# Reworking a minibinder against a RelE/ParE-family toxin, one mutant at a time

The target is a bacterial toxin of the RelE/ParE family, the toxic half of a type II toxin-antitoxin system. The sequence used here may be one domain of a longer protein.

Target sequence: MFRCTEIGTIGCQGRDCVTGKIVRVLFYRTANGREPVKEWLLSLSKDDRSLIGTDLKTVEYGWPLGMPLVRGFSGKANSDLWEVRSDLSGGRIARVIFTMFRGDMVLLNGFIKKTQRTPDQELKKARDRKKDLV

The binder is a 68-residue helical minibinder.

Starting design: QNSEINKLKMKRLKRMFEIFLSRFGKINPELGKKFQKLFKEFKKNFGPDNVDEYRDRIYDIFDEYIFQ

Predicted structure:
């Protein structure tokens, strides 16, 4: 059952490019057909959405990437999770947690916090959603 | 306000140039040359009024090469 929707596919669908495999950014979709990360992005101000969207495009085109834009998580339960970290106005930081699934970036959870640490609740939500991708 | 948002947009644009020039200059010199030319133009025309334009031109370069 397909549980993802493309965010605007760019690339050689089913083909290798000279620079290597081109990933796509997909939205996690619930069994009921909802796309929580897409809905969250649409709920944001235009400026916040634009800044986050630009960062997602940078990761899409430049993957794999690391700090400061992308970080991984410690622990075996989180070994295939990463987050895109987007600084916003007012000292806020948006985080979009994703996994790599069949060569694509699947966006699992998104939130905005001023703290540097990703709350356990948000990380658990991403882990649970990742299990739905099987 | 507008100054903070433009600074955040500019930070992203500079980051995109840094990553893409570094990565693709070695792996795909033709793509790297396009980014280098665009970066030189950006430095000459630097200003908050055209940040979104240069971001979109970076996207256009990728779209062109992805379909080759």
């Amino acid at each position: 059952m397909f549980r993802c929707t493309e965010i605007g596919t760019i690339g050689c669908q089913g083909r290798d490019c000279v620079t290597g495999k081109i990933v796509r950014v997909l939205f996690y979709r619930t069994a009921n057909g909802r796309e929580p990360v897409k809905e969250w992005l649409l709920s944001l101000s235009k400026d916040d959405r634009s800044l986050i969207g630009t960062d997602l495009k940078t990761v899409e085109y430049g993957w794999p990437l690391g700090m400061p834009l992308v970080r991984g998580f410690s622990g075996k339960a989180n070994s295939d999770l990463w987050e895109v970290r987007s600084d916003l106005s007012g000292g806020r930081i948006a985080r979009v947690i994703f996994t790599m699934f069949r060569g694509d970036m699947v966006l699992l959870n998104g939130f905005i916090k001023k703290t540097q640490r990703t709350p356990d609740q948000e990380l658990k939500k991403a882990r649970d959603r990742k299990k739905d991708l099987v | 306000q507008n100054s903070e948002i433009n600074k955040l947009k500019m930070k992203r644009l500079k980051r995109m140039f840094e990553i893409f020039l570094s990565r693709f200059g070695k792996i795909n010199p033709e793509l790297g040359k396009k980014f280098q030319k665009l970066f030189k133009e950006f430095k000459k025309n630097f200003g908050p009024d055209n940040v979104d334009e240069y971001r979109d031109r970076i996207y256009d370069i990728f779209d062109e090469y992805i379909f080759q």

The site is a helix running from the target's D47 to G62, the neighboring strand residues S86 to S89, and loop residues such as W63, L65 and L69. It mixes acidic groups (D47, D55, D87) with greasy ones (L51, L65, L69) and an aromatic, Y61. The binder laid helix 1 along most of this surface, while helix 3 covered the end around K57 and Y61.

Every structure and every verdict on binding below was calculated, not measured at the bench, so whether any of these designs truly binds is unknown. Each mutant was compared with the best design so far.

## 1. R12N and R55S

R12 sat mid-helix 1. It formed a salt bridge with the target's D55, lay against L51 and T54, and hydrogen-bonded to the backbone of D87. R55, on helix 3, hydrogen-bonded to the target's S50. This mutant replaced them with asparagine and serine.

Predicted binding was weaker, so the starting design stayed the best so far. N12 touched T54 and hydrogen-bonded to the backbone of L51, but the D55 salt bridge was gone, and S55 had no steady partner. A new salt bridge from the binder's K9 to the target's D47 did not make up the difference. A likely reason is that asparagine carries no charge to offer D55, though the pair can't be separated.

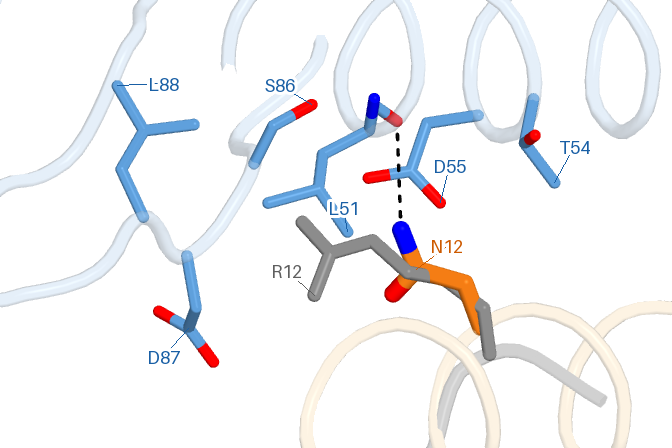
Close-up of R12N beside the target's L51, T54, D55, S86, D87 and L88, with the old side chain in gray, the new one in orange and the target's residues in blue. These views use one predicted model apiece and draw its polar contacts as dashes; the text counts only contacts that most of the models share.

## 2. R23K and F62M

R23, further along helix 1, hydrogen-bonded to the backbone of the target's G62, W63 and P64 and rested against G62. F62, on helix 3, lay against the target's Y61. The replacements were lysine and methionine.

By the model, this mutant was far less likely to bind, and it was dropped. The prediction did not settle on a trustworthy placement of the binder, so there are no new contacts to read and no way to say which replacement did the harm.

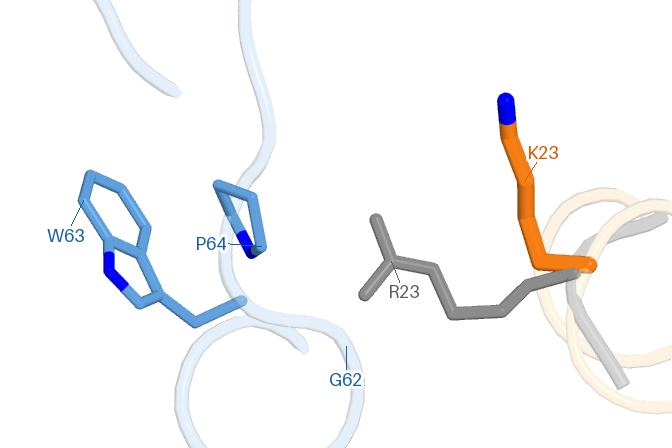
Close-up of R23K, with the variant laid onto the earlier design's pose, near the target's G62, W63 and P64.

## 3. R12K and I66L

Here R12, with the D55 and D87 contacts described above, became lysine. I66, near the end of helix 3 and resting on the target's I10, became leucine.

Predicted binding dropped by a wide margin, and the starting design was kept. The binder shifted on the target. K12 still formed a salt bridge with D55, but its backbone hydrogen bond moved to R85, and L66 made only a glancing contact with T54. Elsewhere, the binder's R15 lost its own salt bridge with D55. The shift probably matters more than either side chain alone, but what caused it is unclear.

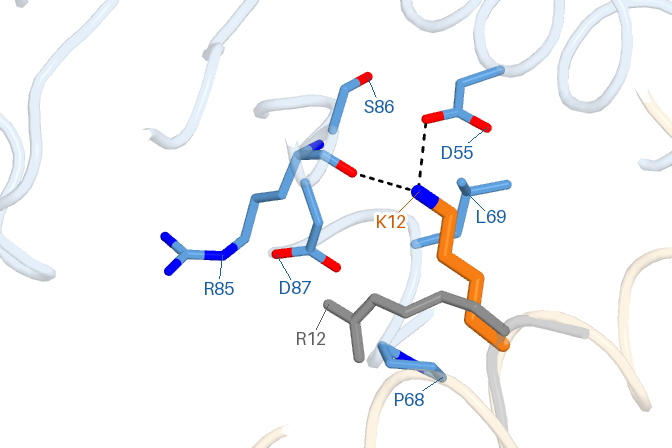
Close-up of R12K, with the old binder laid onto the new pose, near the target's D55, P68, L69, R85, S86 and D87.

## 4. R12V and R23E

Both arginines were replaced, R12 by valine and R23 by glutamate. R12 had served D55 and the D87 backbone; R23 had held the backbone from G62 to P64.

The model predicted weaker binding, and the mutant was not carried forward. V12 still lay against L51, T54 and D55, but without a salt bridge or hydrogen bond. E23 found a new salt bridge with the target's K21 and gave up the backbone hydrogen bonds. Valine can fill space but cannot answer the charge on D55, which may explain part of the loss.

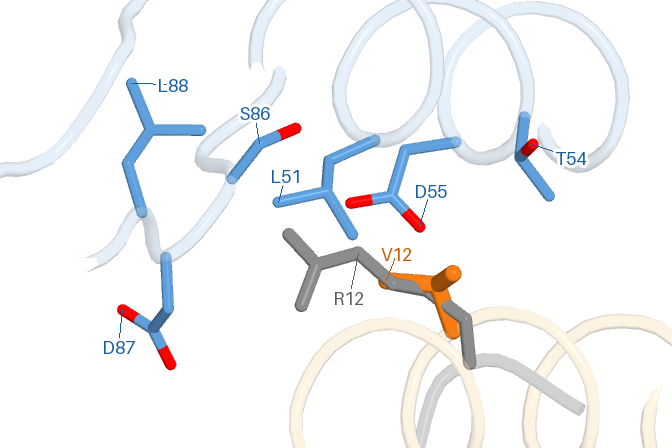
Close-up of R12V near the target's L51, T54, D55, S86, D87 and L88.

## 5. R23K

This mutant made a single replacement, lysine for R23, the residue bound to the backbone of G62, W63 and P64.

Predicted binding was stronger, and K23 became part of the best design so far. K23 hydrogen-bonded to the backbone of Y61 and W63 and still rested on G62. The binder's D63 also gained a hydrogen bond to the target's Y61. Perhaps lysine, slimmer than arginine but equally positive, suits this stretch of backbone better. Since it helped alone, it cannot by itself account for the collapse seen when it was paired with F62M.

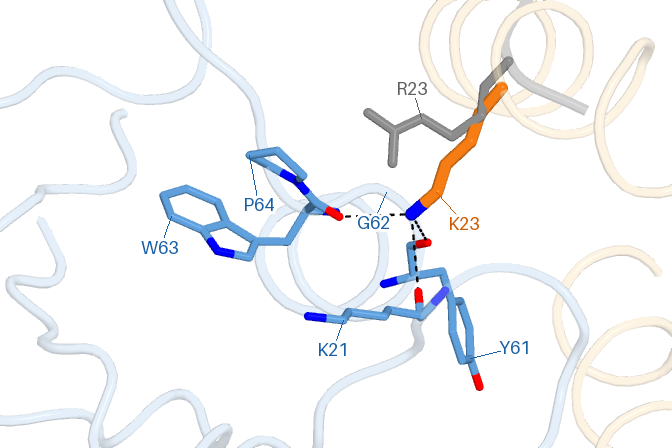
Close-up of R23K near the target's K21, Y61, G62, W63 and P64.

## 6. K23W and D63W

Tryptophan went in at two places: position 23, where K23 now held the backbone of Y61 and W63, and position 63 on helix 3, where D63 hydrogen-bonded to Y61.

This mutant was much less likely to bind, by the model, and the best design so far stood. W23 only grazed Y61, and W63 of the binder had no steady partner. Small gains by I5 and L8 elsewhere on helix 1 did not compensate. The likely problem is that tryptophan's bulky ring has no positive charge and little hydrogen-bonding ability to replace what lysine did.

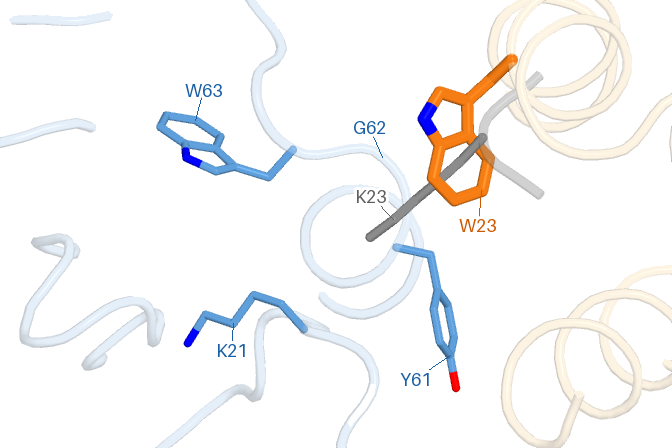
Close-up of K23W near the target's K21, Y61, G62 and W63.

## 7. I5P and R15L

I5, near the start of helix 1, lay against the target's D47. R15 formed a salt bridge with D55 and rested on L69. They were replaced by proline and leucine.

Predicted binding was far weaker, and neither change was kept. The model gave no dependable placement, so the contacts cannot explain the result. Proline is known to disrupt helices, which makes it a plausible culprit, but leucine also removed a charge that had faced D55.

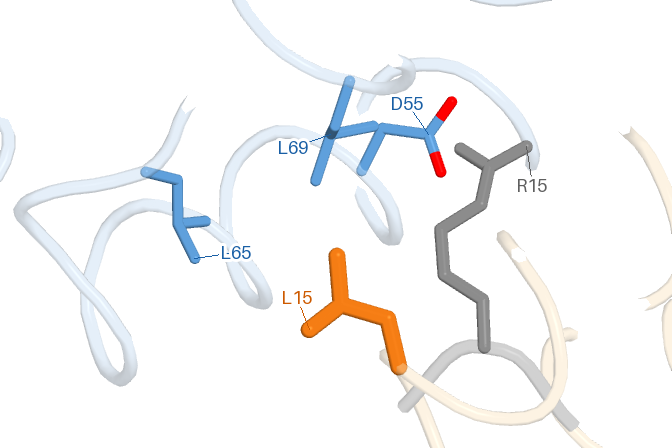
Close-up of R15L near the target's D55, L65 and L69.

## 8. Y59L and I66Y

Both replacements were on helix 3. Y59 lay against the target's K57, and I66 now rested on the target's R15, V18 and I22. They became leucine and tyrosine.

The model favored this mutant with stronger predicted binding, and both changes were carried forward. L59 touched R3 as well as K57, and Y66 lay on I22. On helix 1, R12 now reached the side chain of D87 as well as D55, while the hydrogen bond from D63 to Y61 was lost. Both new residues can still make nonpolar contact, which may be why the swap was tolerated, but their separate shares are unknown.

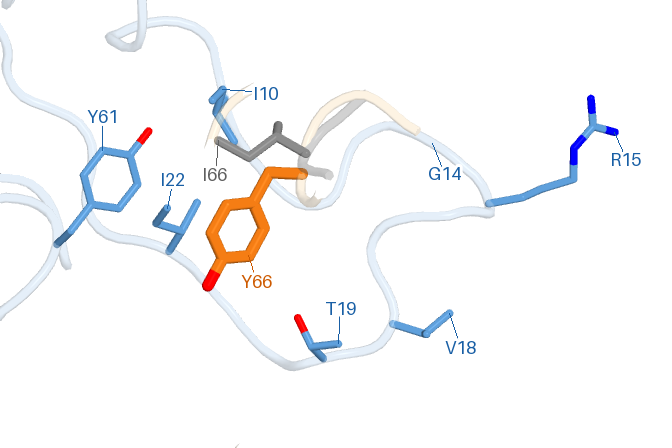
Close-up of I66Y near the target's I10, G14, R15, V18, T19, I22 and Y61.

## 9. N2S and R12K

N2, in the loop before helix 1, touched nothing steadily. R12 now formed salt bridges with both D55 and D87. Serine and lysine replaced them.

Predicted binding was weaker, so the best design so far was unchanged. S2 made no contact either. K12 kept its salt bridge with D55 and gained a hydrogen bond to S86, but lost the one to D87's side chain. Arginine's broader charged group can more easily serve two acids at once, a likely reason for the drop.

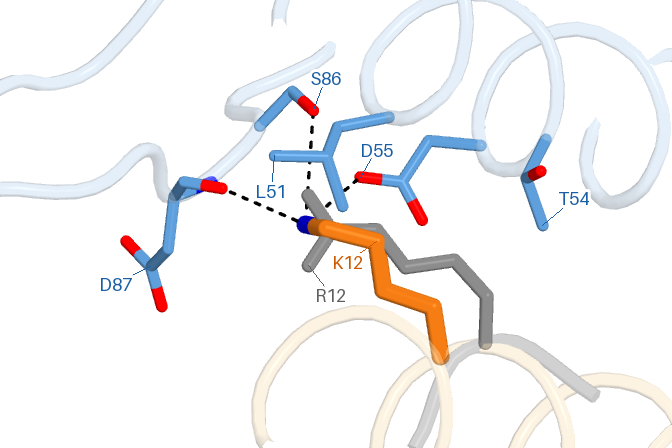
Close-up of R12K, made alongside N2S, near the target's L51, T54, D55, S86 and D87.

## 10. R12K

The same lysine was then tried alone, against the same R12 and its two acidic partners.

By the model, it was again less likely to bind, and R12 stayed. The D87 salt bridge and the contact with T54 disappeared, the binder shifted, and I5 lost its contact with L51. With N2 untouched, the loss can be assigned to lysine, probably because it answered only one of the two acids.

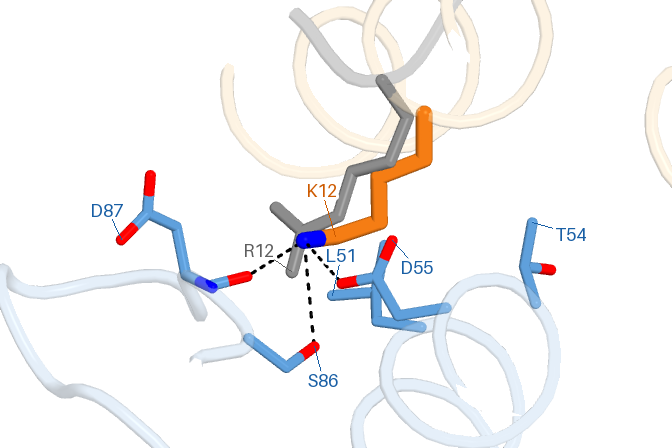
Close-up of R12K as a lone replacement, near the target's L51, T54, D55, S86 and D87.

## 11. G47D and F67A

G47 sat in a loop away from the target. F67, next to last on helix 3, rested on the target's I10. They became aspartate and alanine.

Predicted binding was stronger, and both changes joined the best design so far. Yet neither new residue touched the target steadily, and the contact with I10 was lost. The contacts don't explain this gain, and the two changes were never separated.

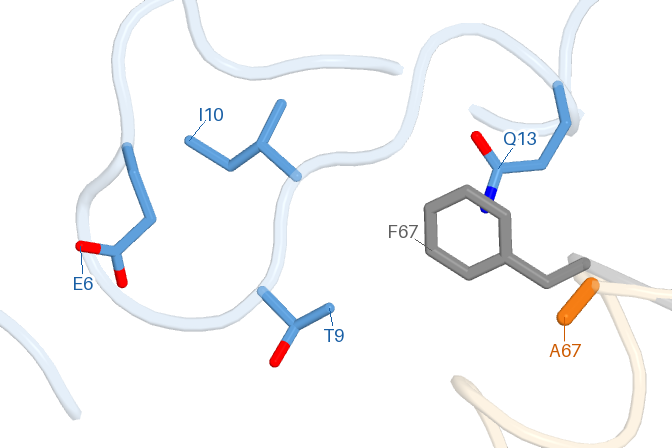
Close-up of F67A near the target's E6, T9, I10 and Q13.

## 12. R12K

Lysine was placed at position 12 once more, now in the updated design, where R12 still paired with D55 and D87.

The model again predicted weaker binding, and R12 was retained. K12 held D55, S86 and the D87 backbone, but not the D87 side chain. The same inference fits: one acid was left without its partner.

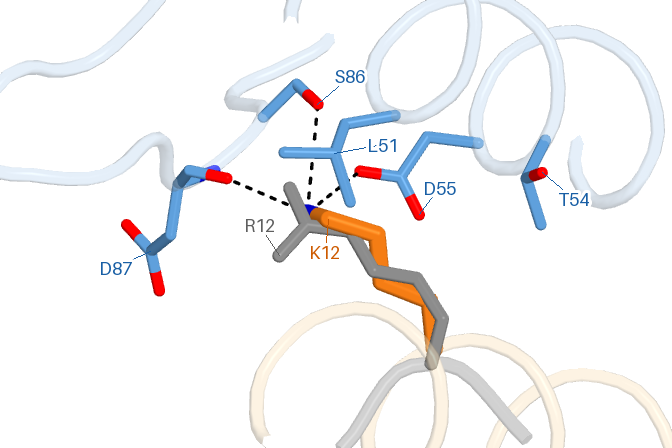
Close-up of R12K in the updated design, near the target's L51, T54, D55, S86 and D87.

## 13. K11E and L59K

K11, on helix 1, formed a salt bridge with the target's D87. L59, on helix 3, lay against K57 and Y61. Glutamate and lysine took their places.

Predicted binding fell sharply, and the mutant was set aside. E11 had no steady contact, K59 hardly met K57 and Y61, and R12 lost its salt bridge with D87. Each replacement set like charge near like, E11 by D87 and K59 by K57, which probably hurt.

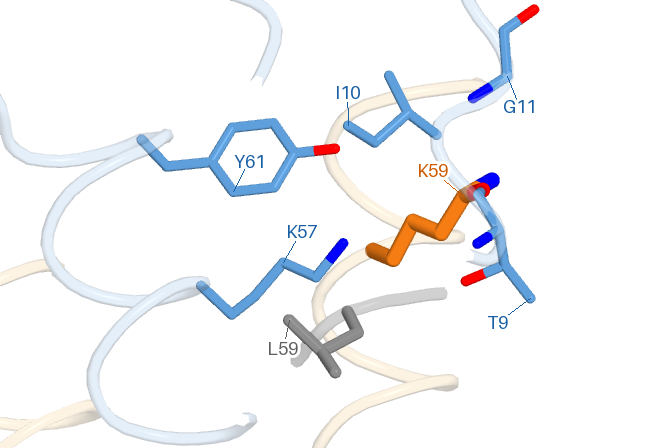
Close-up of L59K near the target's T9, I10, G11, K57 and Y61.

## 14. R12K and F62M

Lysine at position 12 was combined with methionine at position 62, where F62 lay against Y61.

Predicted binding was essentially level with the best design so far, which was kept. K12 showed its usual pattern, without the D87 salt bridge, and M62 still lay against Y61. Since lysine alone had cost something, methionine may have offset it here; the contacts don't show how.

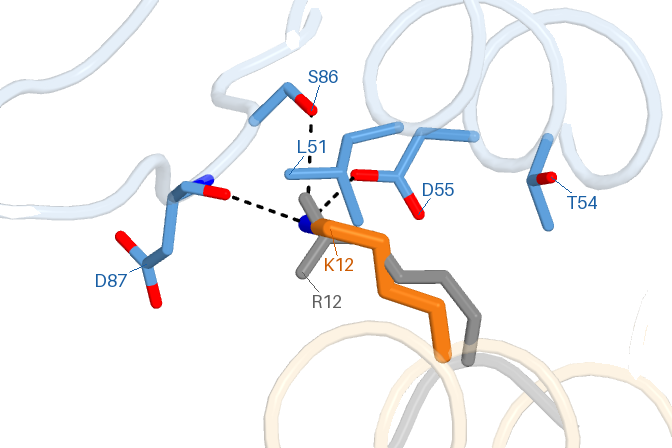
Close-up of R12K, made alongside F62M, near the target's L51, T54, D55, S86 and D87.

## 15. M10V

M10 sat on helix 1 without a steady target contact, and valine replaced it.

The model saw no real difference, and M10 stayed. V10 touched nothing on the target either, which fits a position outside the interface.

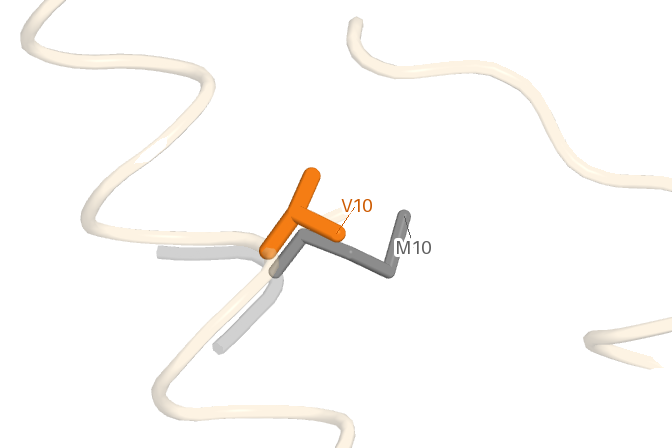
Close-up of M10V, with no target residue close enough to be drawn.

## 16. G25V and G32L

Two glycines away from the target, G25 on helix 1 and G32 on helix 2, became valine and leucine.

This mutant was less likely to bind, by the model, and was not adopted. Neither new side chain reached the target, but R15 lost its contact with L69 and K23 its hydrogen bond to the backbone of Y61. The added bulk may have disturbed the binder's own packing.

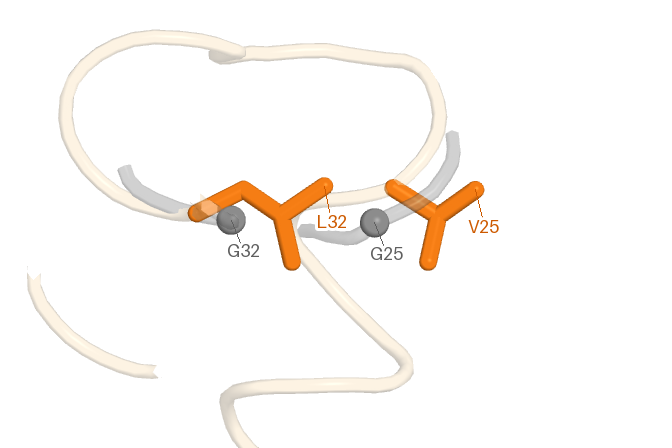
Close-up of G25V and G32L, with no target residue close enough to be drawn.

## The overall best

The best design overall was the one reached with G47D and F67A. It also carried R23K, Y59L and I66Y, and its predicted binding was far stronger than the starting design's.

Final design: QNSEINKLKMKRLKRMFEIFLSKFGKINPELGKKFQKLFKEFKKNFDPDNVDEYRDRILDIFDEYYAQ

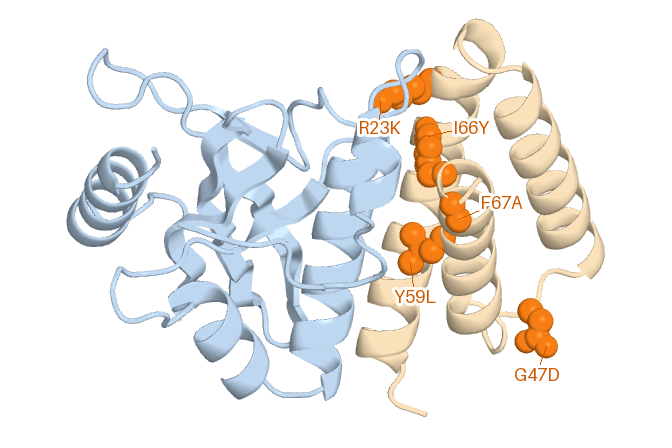
The whole final complex, with the target in pale blue, the binder in pale orange and the side chains that differ from the start as orange spheres.

## What this target wants from a binder

The predictions favor a positively charged helix 1 facing the target's acids. Position 12 is the clearest case: arginine served D55 and D87 together, and lysine alone was worse in two backgrounds. Asparagine and valine also went with weaker predictions, though always beside another change. K11 and R15 seem worth keeping for D87 and D55, but each was tested only in a pair.

At position 23, lysine was favored over arginine for holding the backbone around Y61 and W63. Glutamate and tryptophan appeared only in losing pairs.

Helix 3 needs nonpolar contact around K57, Y61 and I22. Leucine at 59 and tyrosine at 66 came in together, so their credit is shared. Phenylalanine at 62 met Y61, and the evidence on methionine there is mixed. E4, L8, I19 and F20 also touched the target in the final model but were never varied.

What to avoid, as far as the predictions go, is negative charge facing D87, positive charge beside K57, and, more tentatively, proline in helix 1 or bulk in place of G25 and G32. Residues off the interface still deserve attention: G47D and F67A together improved the prediction without adding a single contact of their own.